Mutational analysis of a nanobody designed against an Emericellopsis thioesterase domain-containing protein

The target was a thioesterase domain-containing protein from Emericellopsis.

Target sequence: MTADTITHEARSHHLQAVRQRLISNAPLYNFLLSPSTIVRSSAGEVVLHLPLDACHVNSRGTVHGAVSSAIVDFSTGLAIASHDLRDTTGASVDMHVSYLGTAKVGDTLEIVATAEKVGGSMAFTNCKINRIDGDDRVPVSMGRHTKFVKIGQKKPEEKNQG

Starting nanobody, numbered sequentially along the chain: QVQLVESGGGLVQAEGSLRLSCLVSGDVPTVTDIGWYRQAPGKQREFVARITALGKITYADSVRGRFTISKDNSKKTLYLQMGSLQPEDTAVYYCRLLAERTYWGQGTQVTVSS

Predicted complex (target, then binder):
Amino acid sequence: MTADTITHEARSHHLQAVRQRLISNAPLYNFLLSPSTIVRSSAGEVVLHLPLDACHVNSRGTVHGAVSSAIVDFSTGLAIASHDLRDTTGASVDMHVSYLGTAKVGDTLEIVATAEKVGGSMAFTNCKINRIDGDDRVPVSMGRHTKFVKIGQKKPEEKNQG
Amino acid sequence: QVQLVESGGGLVQAEGSLRLSCLVSGDVPTVTDIGWYRQAPGKQREFVARITALGKITYADSVRGRFTISKDNSKKTLYLQMGSLQPEDTAVYYCRLLAERTYWGQGTQVTVSS
């Protein structure tokens, strides 16, 4: 399927399946990100909400930088899958995360992941992580994630790599 | 499309109790969480308690052990049982439903006299 022929319903259904498989196959994702929900998607974009709880914060009660990195890893894979409904999302080449602000237990994060380019071998993605404050979105973290992907070359025995 | 109506606020003596209700009506979208926030005079609105779509309950540290959040899906109502109330709990209490958009009720005043 190409991005131009995919219905909203087909994309949404596929992304829920990919999300569930990623969570089920990785204890890290299960522990940190099983409370997340996909709230909307389009070709090459996925938006999630993550209600913050004790497992997401450091000793000062603010979101841990490693949690931001896990969110970038997880969500940008979903953004690649939203582009053309592929099942697997490739292997990380590099990831860069900037920590812009804070969030604490009781906040909910909005996570906007975008596949800026999905080529034959490489995908270039980004993620913006915001704290939801009424109608405002206050920056918490942002990331870029480059992944090695090959359309039609993934073997059945390969597990998702985030 | 979604409407939230709070009730149950009022004047209560310190150490007293109140139960707030939030009636949810209209076409409810996919919900991330529903909860209570409060705003005291001269302060920013602050988190009190919430229930996520998966049923996880979270409380602010300032109310843990004194307040209990619950919901009744058949009545489409969210509750906040407030016990051991202190003057610093005085605030307008707001029901909030988070989905793709944030929905707020109009608020209900709680005043705790010393």
């Amino acid at each position: 399927m190409t991005a131009d022929t995919i219905t909203h319903e087909a994309r949404s259904h596929h992304l829920q399946a990919v999300r569930q498989r990623l969570i089920s196959n990785a204890p890290l994702y299960n522990f940190l990100l099983s409370p997340s929900t996909i709230v909307r998607s389009s070709a090459g974009e996925v938006v999630l909400h993550l209600p913050l709880d004790a497992c997401h914060v450091n000793s000062r009660g603010t979101v841990h930088g490693a949690v931001s990195s896990a969110i970038v890893d997880f969500s940008t894979g979903l953004a690649i899958a939203s582009h053309d409904l592929r099942d697997t999302t490739g292997a990380s080449v590099d990831m860069h995360v900037s920590y812009l602000g804070t969030a604490k237990v009781g906040d909910t994060l909005e996570i906007v992941a975008t596949a800026e380019k999905v080529g034959g071998s490489m995908a270039f993605t980004n993620c913006k992580i915001n704290r939801i404050d009424g109608d405002d979105r206050v920056p918490v973290s942002m990331g870029r994630h480059t992944k090695f992907v090959k359309i039609g070359q993934k073997k059945p025995e390969e597990k998702n790599q985030g | 499309q979604v409407q939230l109506v709070e009730s149950g606020g009022g004047l209560v003596q310190a150490e007293g109790s109140l139960r707030l209700s939030c009636l949810v009506s209209g076409d409810v979208p996919t919900v991330t969480d529903i909860g209570w926030y409060r705003q005291a005079p001269g302060k920013q609105r602050e988190f009190v308690a919430r229930i996520t779509a998966l049923g996880k309950i979270t409380y602010a540290d300032s109310v843990r052990g004194r307040f209990t959040i619950s919901k009744d899906n058949s009545k489409k109502t969210l509750y906040l049982q407030m016990g051991s109330l202190q003057p610093e709990d005085t605030a307008v209490y707001y029901c909030r439903l988070l989905a793709e958009r944030t929905y707020w009720g109009q608020g209900t005043q709680v005043t705790v006299s010393s």

All structures and mutational effects were derived by computation, and none was measured experimentally.

The first mutant was R50I+L98K. Binder Arg50, in CDR2, lay against target Pro51 and Gly106 and hydrogen-bonded to Thr108 and the backbone of Leu52, Gly106 and Asp107. Binder Leu98, in CDR3, rested on target His49, Thr108 and Ile132. Carrying both mutations, the binder was predicted to attach far less firmly than the starting design, which remained the reference. No reliable bound arrangement emerged. Lost hydrogen bonds or a newly buried charge could have been responsible.

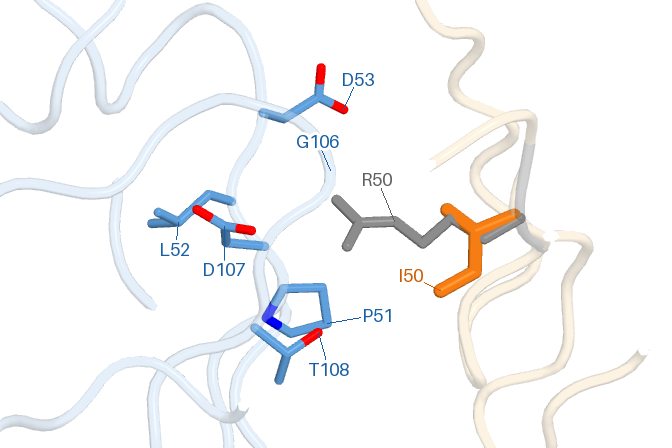
R50I overlaid on the reference pose, with the old side chain gray, the new one orange and target residues, including Pro51, Gly106 and Thr108, blue. Dashes in these pictures mark polar contacts in a single prediction; only those that persist from model to model count as bonds in the text.

R50Q+T58S altered the same arginine together with CDR2 Thr58, which only grazed target Asp53 and Val105. Once these mutations were introduced, the binder was expected to bind much more loosely. It could not be placed with confidence. Glutamine may have been too short to reproduce the arginine's bonds, although its effect was not separated from that of T58S.

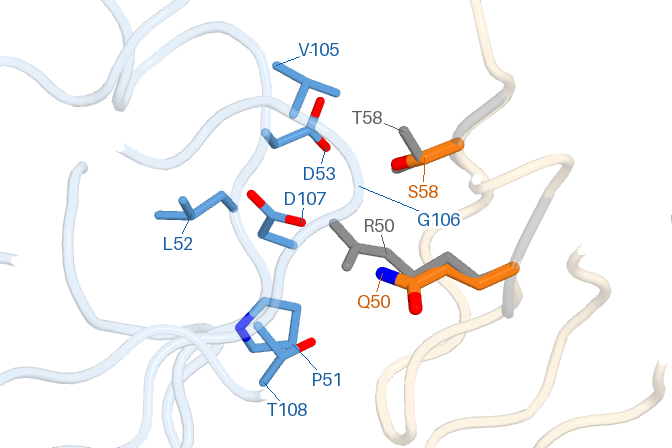
R50Q+T58S overlaid on the reference pose near target Asp53, Val105 and Gly106.

R50S changed only the arginine facing the target's Gly106 loop. This mutation severely compromised predicted affinity. The binding geometry became uncertain, probably because serine's hydroxyl could not reach the backbone groups that arginine had bridged.

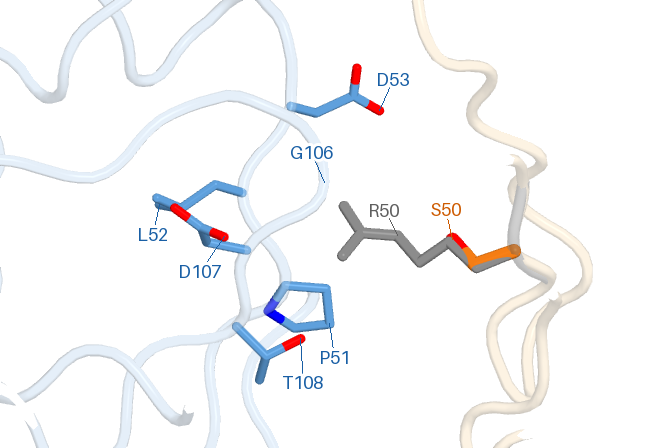
R50S overlaid on the reference pose near target Leu52, Gly106 and Asp107.

L98Y put an aromatic ring where the binder's leucine met target His49, Thr108 and Ile132. Scored against the target, the mutant showed a large loss in computed affinity. Its contacts could not be assigned, but tyrosine was plausibly too bulky for the space.

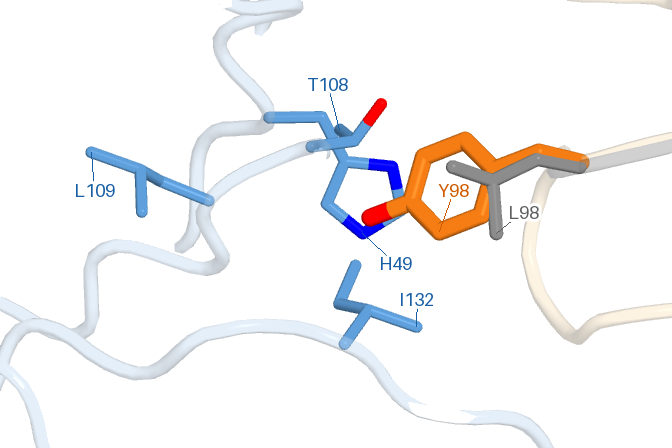
L98Y overlaid on the reference pose near target His49, Thr108 and Ile132.

R50P substituted proline for the arginine linking target Leu52 to Gly106 and Asp107. With R50P, the modelled complex seemed far more loosely bound. No dependable pose was found. Proline cannot donate hydrogen bonds and may also have distorted the binder's strand.

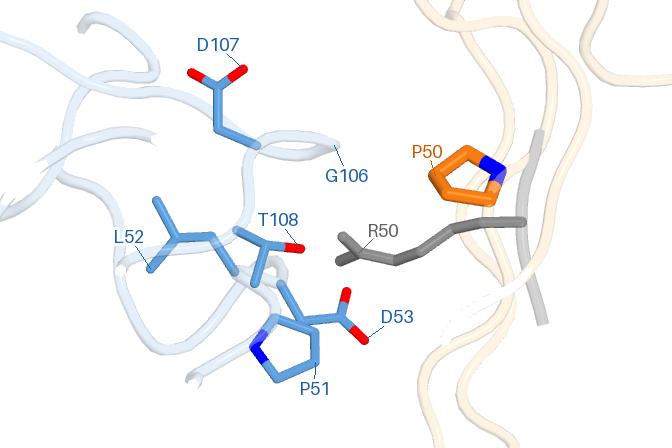
R50P overlaid on the reference pose near target Pro51, Leu52 and Gly106.

D33E lengthened CDR1 Asp33, which hydrogen-bonded to target Thr108, by one methylene group. The computed verdict was beneficial, and this mutant became the reference. Glu33 kept the same partner, so the contacts did not explain the gain, though the extra reach may have allowed better bond geometry.

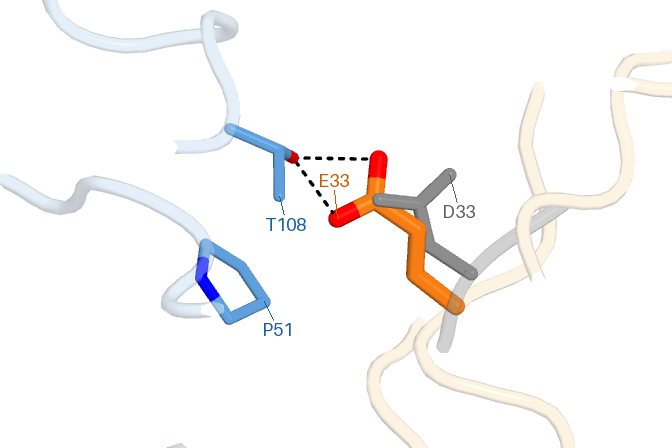
D33E beside target Pro51 and Thr108.

T102F enlarged CDR3 Thr102, which in the new reference only brushed target Ile132 and Gly134. Carrying T102F, the binder was predicted to hold the target much less firmly, and the mutation was dropped. The pose was unreliable. Despite the light contact, this position may have lacked room for a ring or needed a hydroxyl near the target backbone.

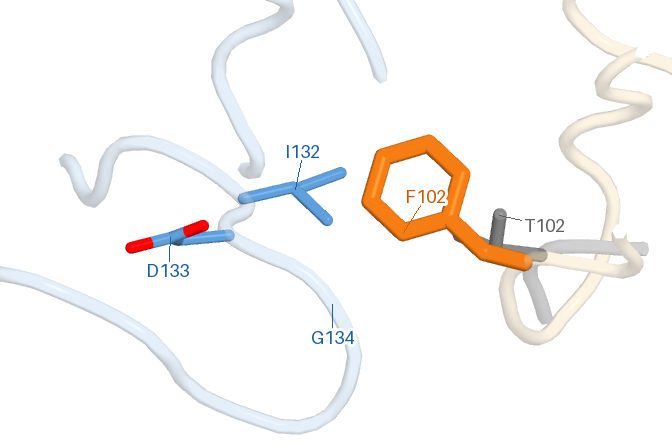
T102F beside target Ile132, Asp133 and Gly134.

E33S+L98P replaced both the glutamate bonded to target Thr108 and the leucine lying against His49, Thr108 and Ile132. Once the pair was in place, modelled binding was far looser. No convincing complex formed. A shortened polar side chain and a constrained CDR3 backbone were both possible causes.

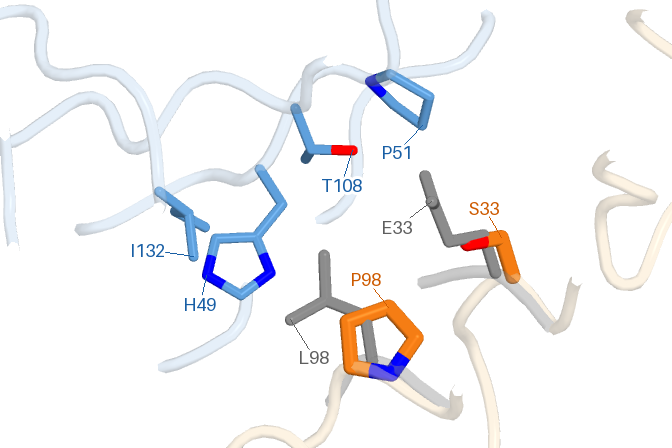
E33S+L98P overlaid on the reference pose near target His49, Thr108 and Ile132.

T52H placed an imidazole at CDR2 Thr52, which sat against target Pro51. The mutation sharply reduced predicted affinity. It left no trustworthy contacts to inspect, but a wide, polar ring may have fitted poorly where a compact, branched side chain had been.

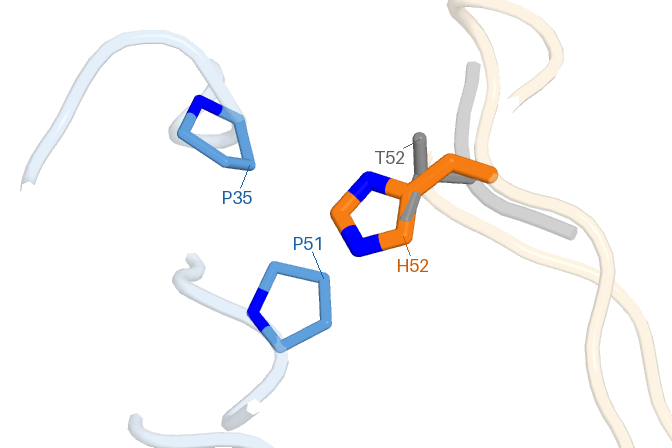
T52H beside target Pro35 and Pro51.

T58R changed binder Thr58, which in this reference touched and hydrogen-bonded to target Asp53. Assessed against the target, the mutant showed a loss in computed affinity and was set aside. Although arginine could in principle pair with aspartate, no well-defined pose supported such a bridge. Its large charged tip may have been hard to accommodate.

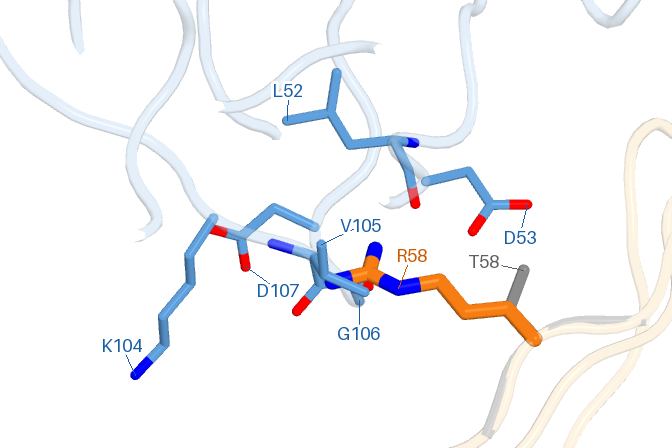
T58R overlaid on the reference pose near target Asp53, Lys104 and Val105.

E33S, this time alone, shortened the binder side chain that bonded to target Thr108. With E33S, the predicted complex seemed much more weakly held. Its arrangement was uncertain. Since both aspartate and glutamate had supported the interface, the position probably needed a carboxylate or more reach than serine offered.

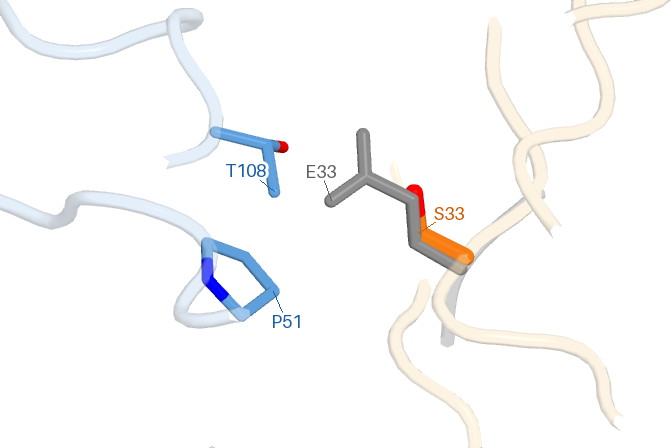
E33S beside target Pro51 and Thr108.

A99E+E100K altered neighboring CDR3 residues. The backbone of Ala99 hydrogen-bonded to target His49, and Glu100 formed a salt bridge with target Arg40. The prediction for this mutant was strongly detrimental. The binder could not be positioned reliably. Repulsion between the new lysine and Arg40 was a likely factor, but A99E may also have contributed.

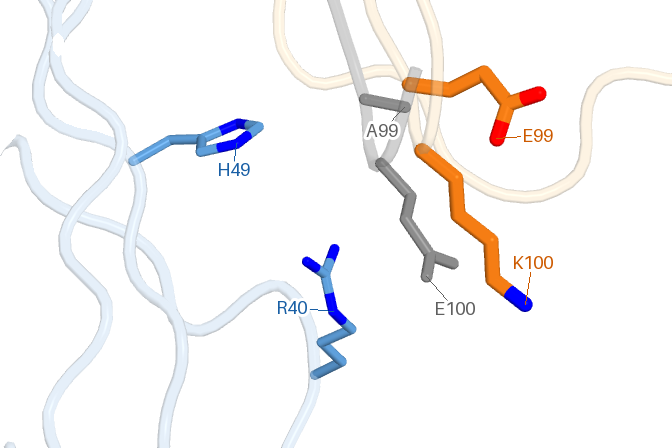
A99E+E100K beside target Arg40 and His49.

L54N put an amide in place of CDR2 Leu54, which made only glancing contact with target Ser34 and Pro35. Carrying L54N, the binder was expected to attach more firmly, and the mutation joined D33E in the reference. Asn54 hydrogen-bonded to the Ser34 backbone and settled against Pro35, suggesting that an underused hydrophobic group had given way to a useful polar one.

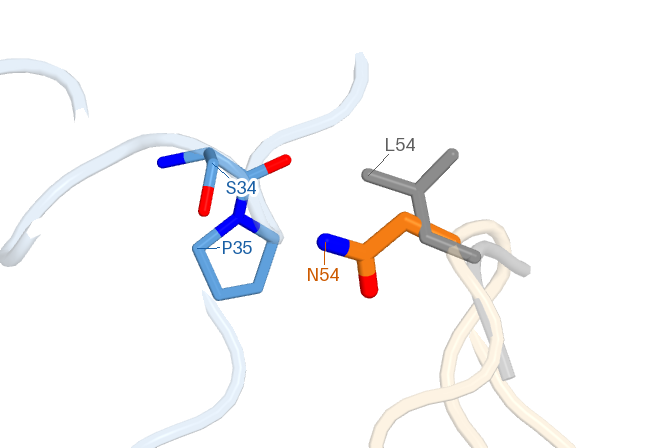
L54N beside target Ser34 and Pro35.

T52I+I57P changed binder Thr52, next to target Pro51, and binder Ile57, which scarcely reached target Asp53. Once both were introduced, the binder was predicted to bind about as before, so the reference was retained. Ile52 touched target Pro35 as well as Pro51, while Pro57 made no consistent contact. Binder Glu100 gained packing against target Arg40, but Asn54 lost its contact with Pro35, and these shifts may have cancelled out.

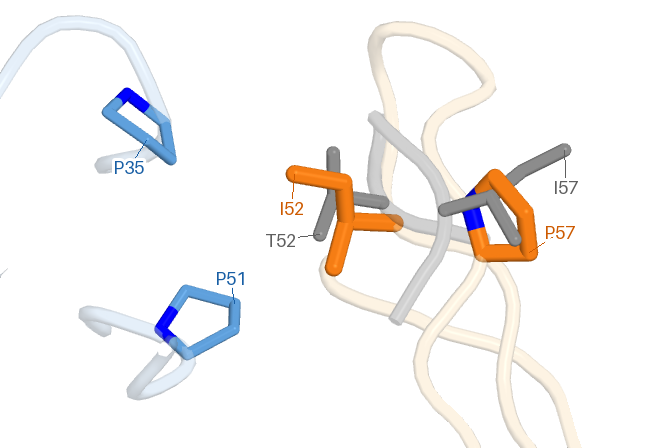
T52I+I57P with target Pro35 and Pro51.

T52I alone replaced the threonine beside target Pro51. The mutation left computed affinity essentially unchanged and was not kept. Ile52 again reached target Pro35 while Asn54 lost it, so one contact may simply have replaced another. Added hydrogen bonds from binder Arg50 and Thr102 to the backbones of target Asp107 and Gly134, respectively, brought no net benefit. The comparison also implied that I57P had mattered little.

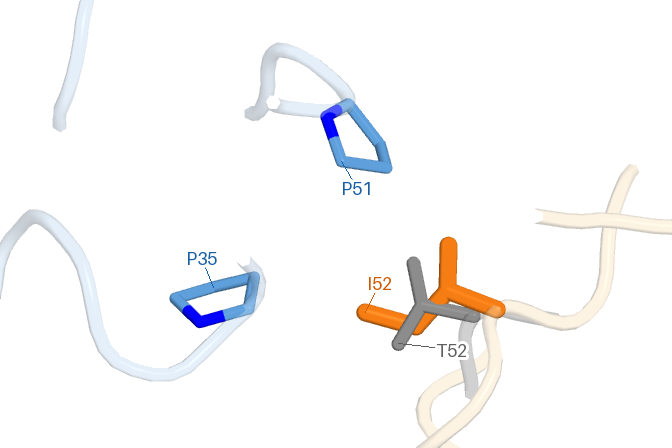
T52I beside target Pro35 and Pro51.

L98H exchanged the leucine contacting target His49, Thr108 and Ile132 for a polar ring. Scored against the target, this mutant showed a large drop in predicted affinity. His98 hydrogen-bonded to His49 and still touched Ile132, but no longer packed against Thr108. Binder Thr32 switched its hydrogen bond from target His49 to Thr37, and Thr52 gained contact with target Pro35. Together with L98Y, this suggested that the site suited leucine's aliphatic shape, for which a new hydrogen bond was no substitute.

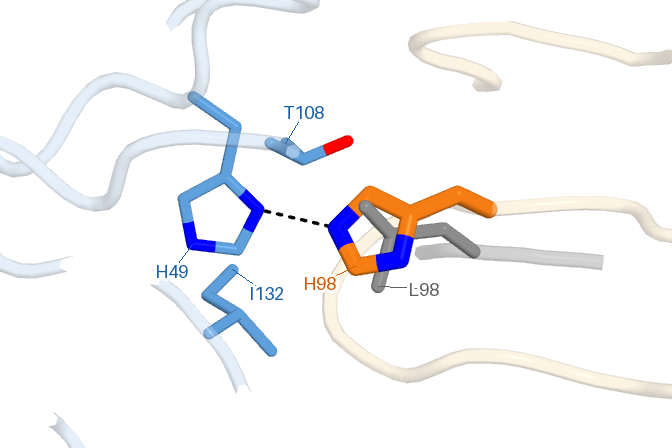
L98H beside target His49, Thr108 and Ile132.

N54Y+T58M replaced binder Asn54, which engaged target Ser34 and Pro35, and Thr58, which bonded to target Asp53. With N54Y+T58M, the modelled complex seemed more tightly bound, and the mutant became the reference. Tyr54 reached a target helix, hydrogen-bonding to Gln16 and leaning on Arg19, while Met58 spread across target Pro35, Pro51 and Asp53. Binder Arg50 regained bonds to the target's Asp107 backbone and Thr108, whereas Lys56 lost its packing against Asp53. Broader coverage of the target probably helped, but neither mutation could be credited individually.

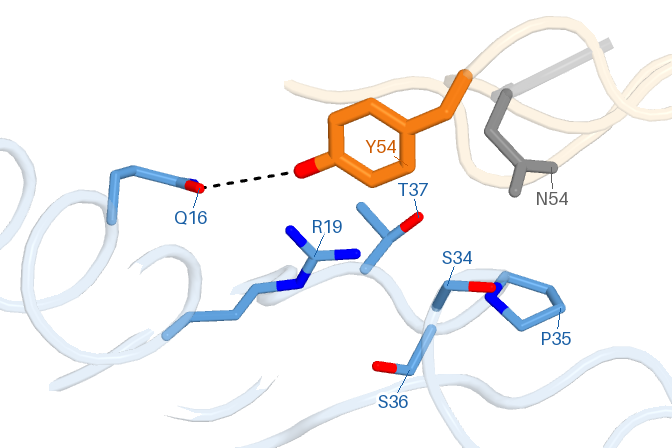
N54Y beside target Gln16, Arg19, Ser34 and Pro35.

The best design overall carried D33E+L54Y+T58M. It was predicted to bind far better than the starting nanobody, with moderate confidence in the modelled interface.

Final sequence: QVQLVESGGGLVQAEGSLRLSCLVSGDVPTVTEIGWYRQAPGKQREFVARITAYGKIMYADSVRGRFTISKDNSKKTLYLQMGSLQPEDTAVYYCRLLAERTYWGQGTQVTVSS

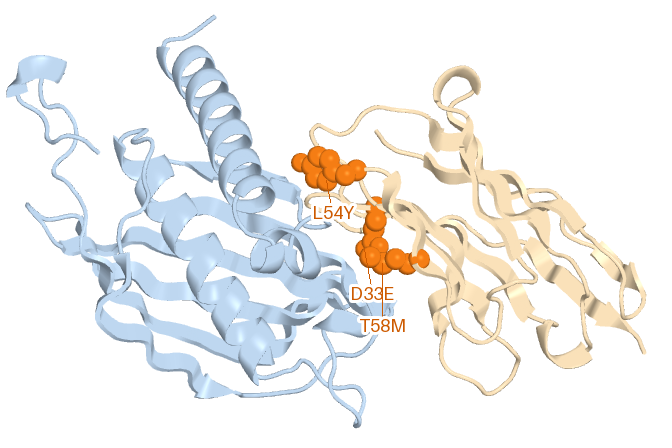
The whole final complex, with the target pale blue, the binder pale orange and side chains differing from the start as orange spheres.

The predictions favored a binder anchored around target His49, Pro51 and the Gly106 to Thr108 segment. This called for arginine at binder position 50 to hydrogen-bond to target backbone, leucine at 98 to fit against His49, Thr108 and Ile132, and an acid at 33, preferably glutamate, to engage Thr108. Position 52 accepted the branched side chains of threonine or isoleucine, and tyrosine at 54 together with methionine at 58 extended the interface. The best model also retained salt bridges from binder Lys56 and Glu100 to target Asp53 and Arg40, respectively, although neither was tested alone. The predictions argued against shorter, uncharged residues at 50, serine at 33, arginine at 58, the aromatic rings tried at 52, 98 and 102, and the paired charge changes at 99 and 100.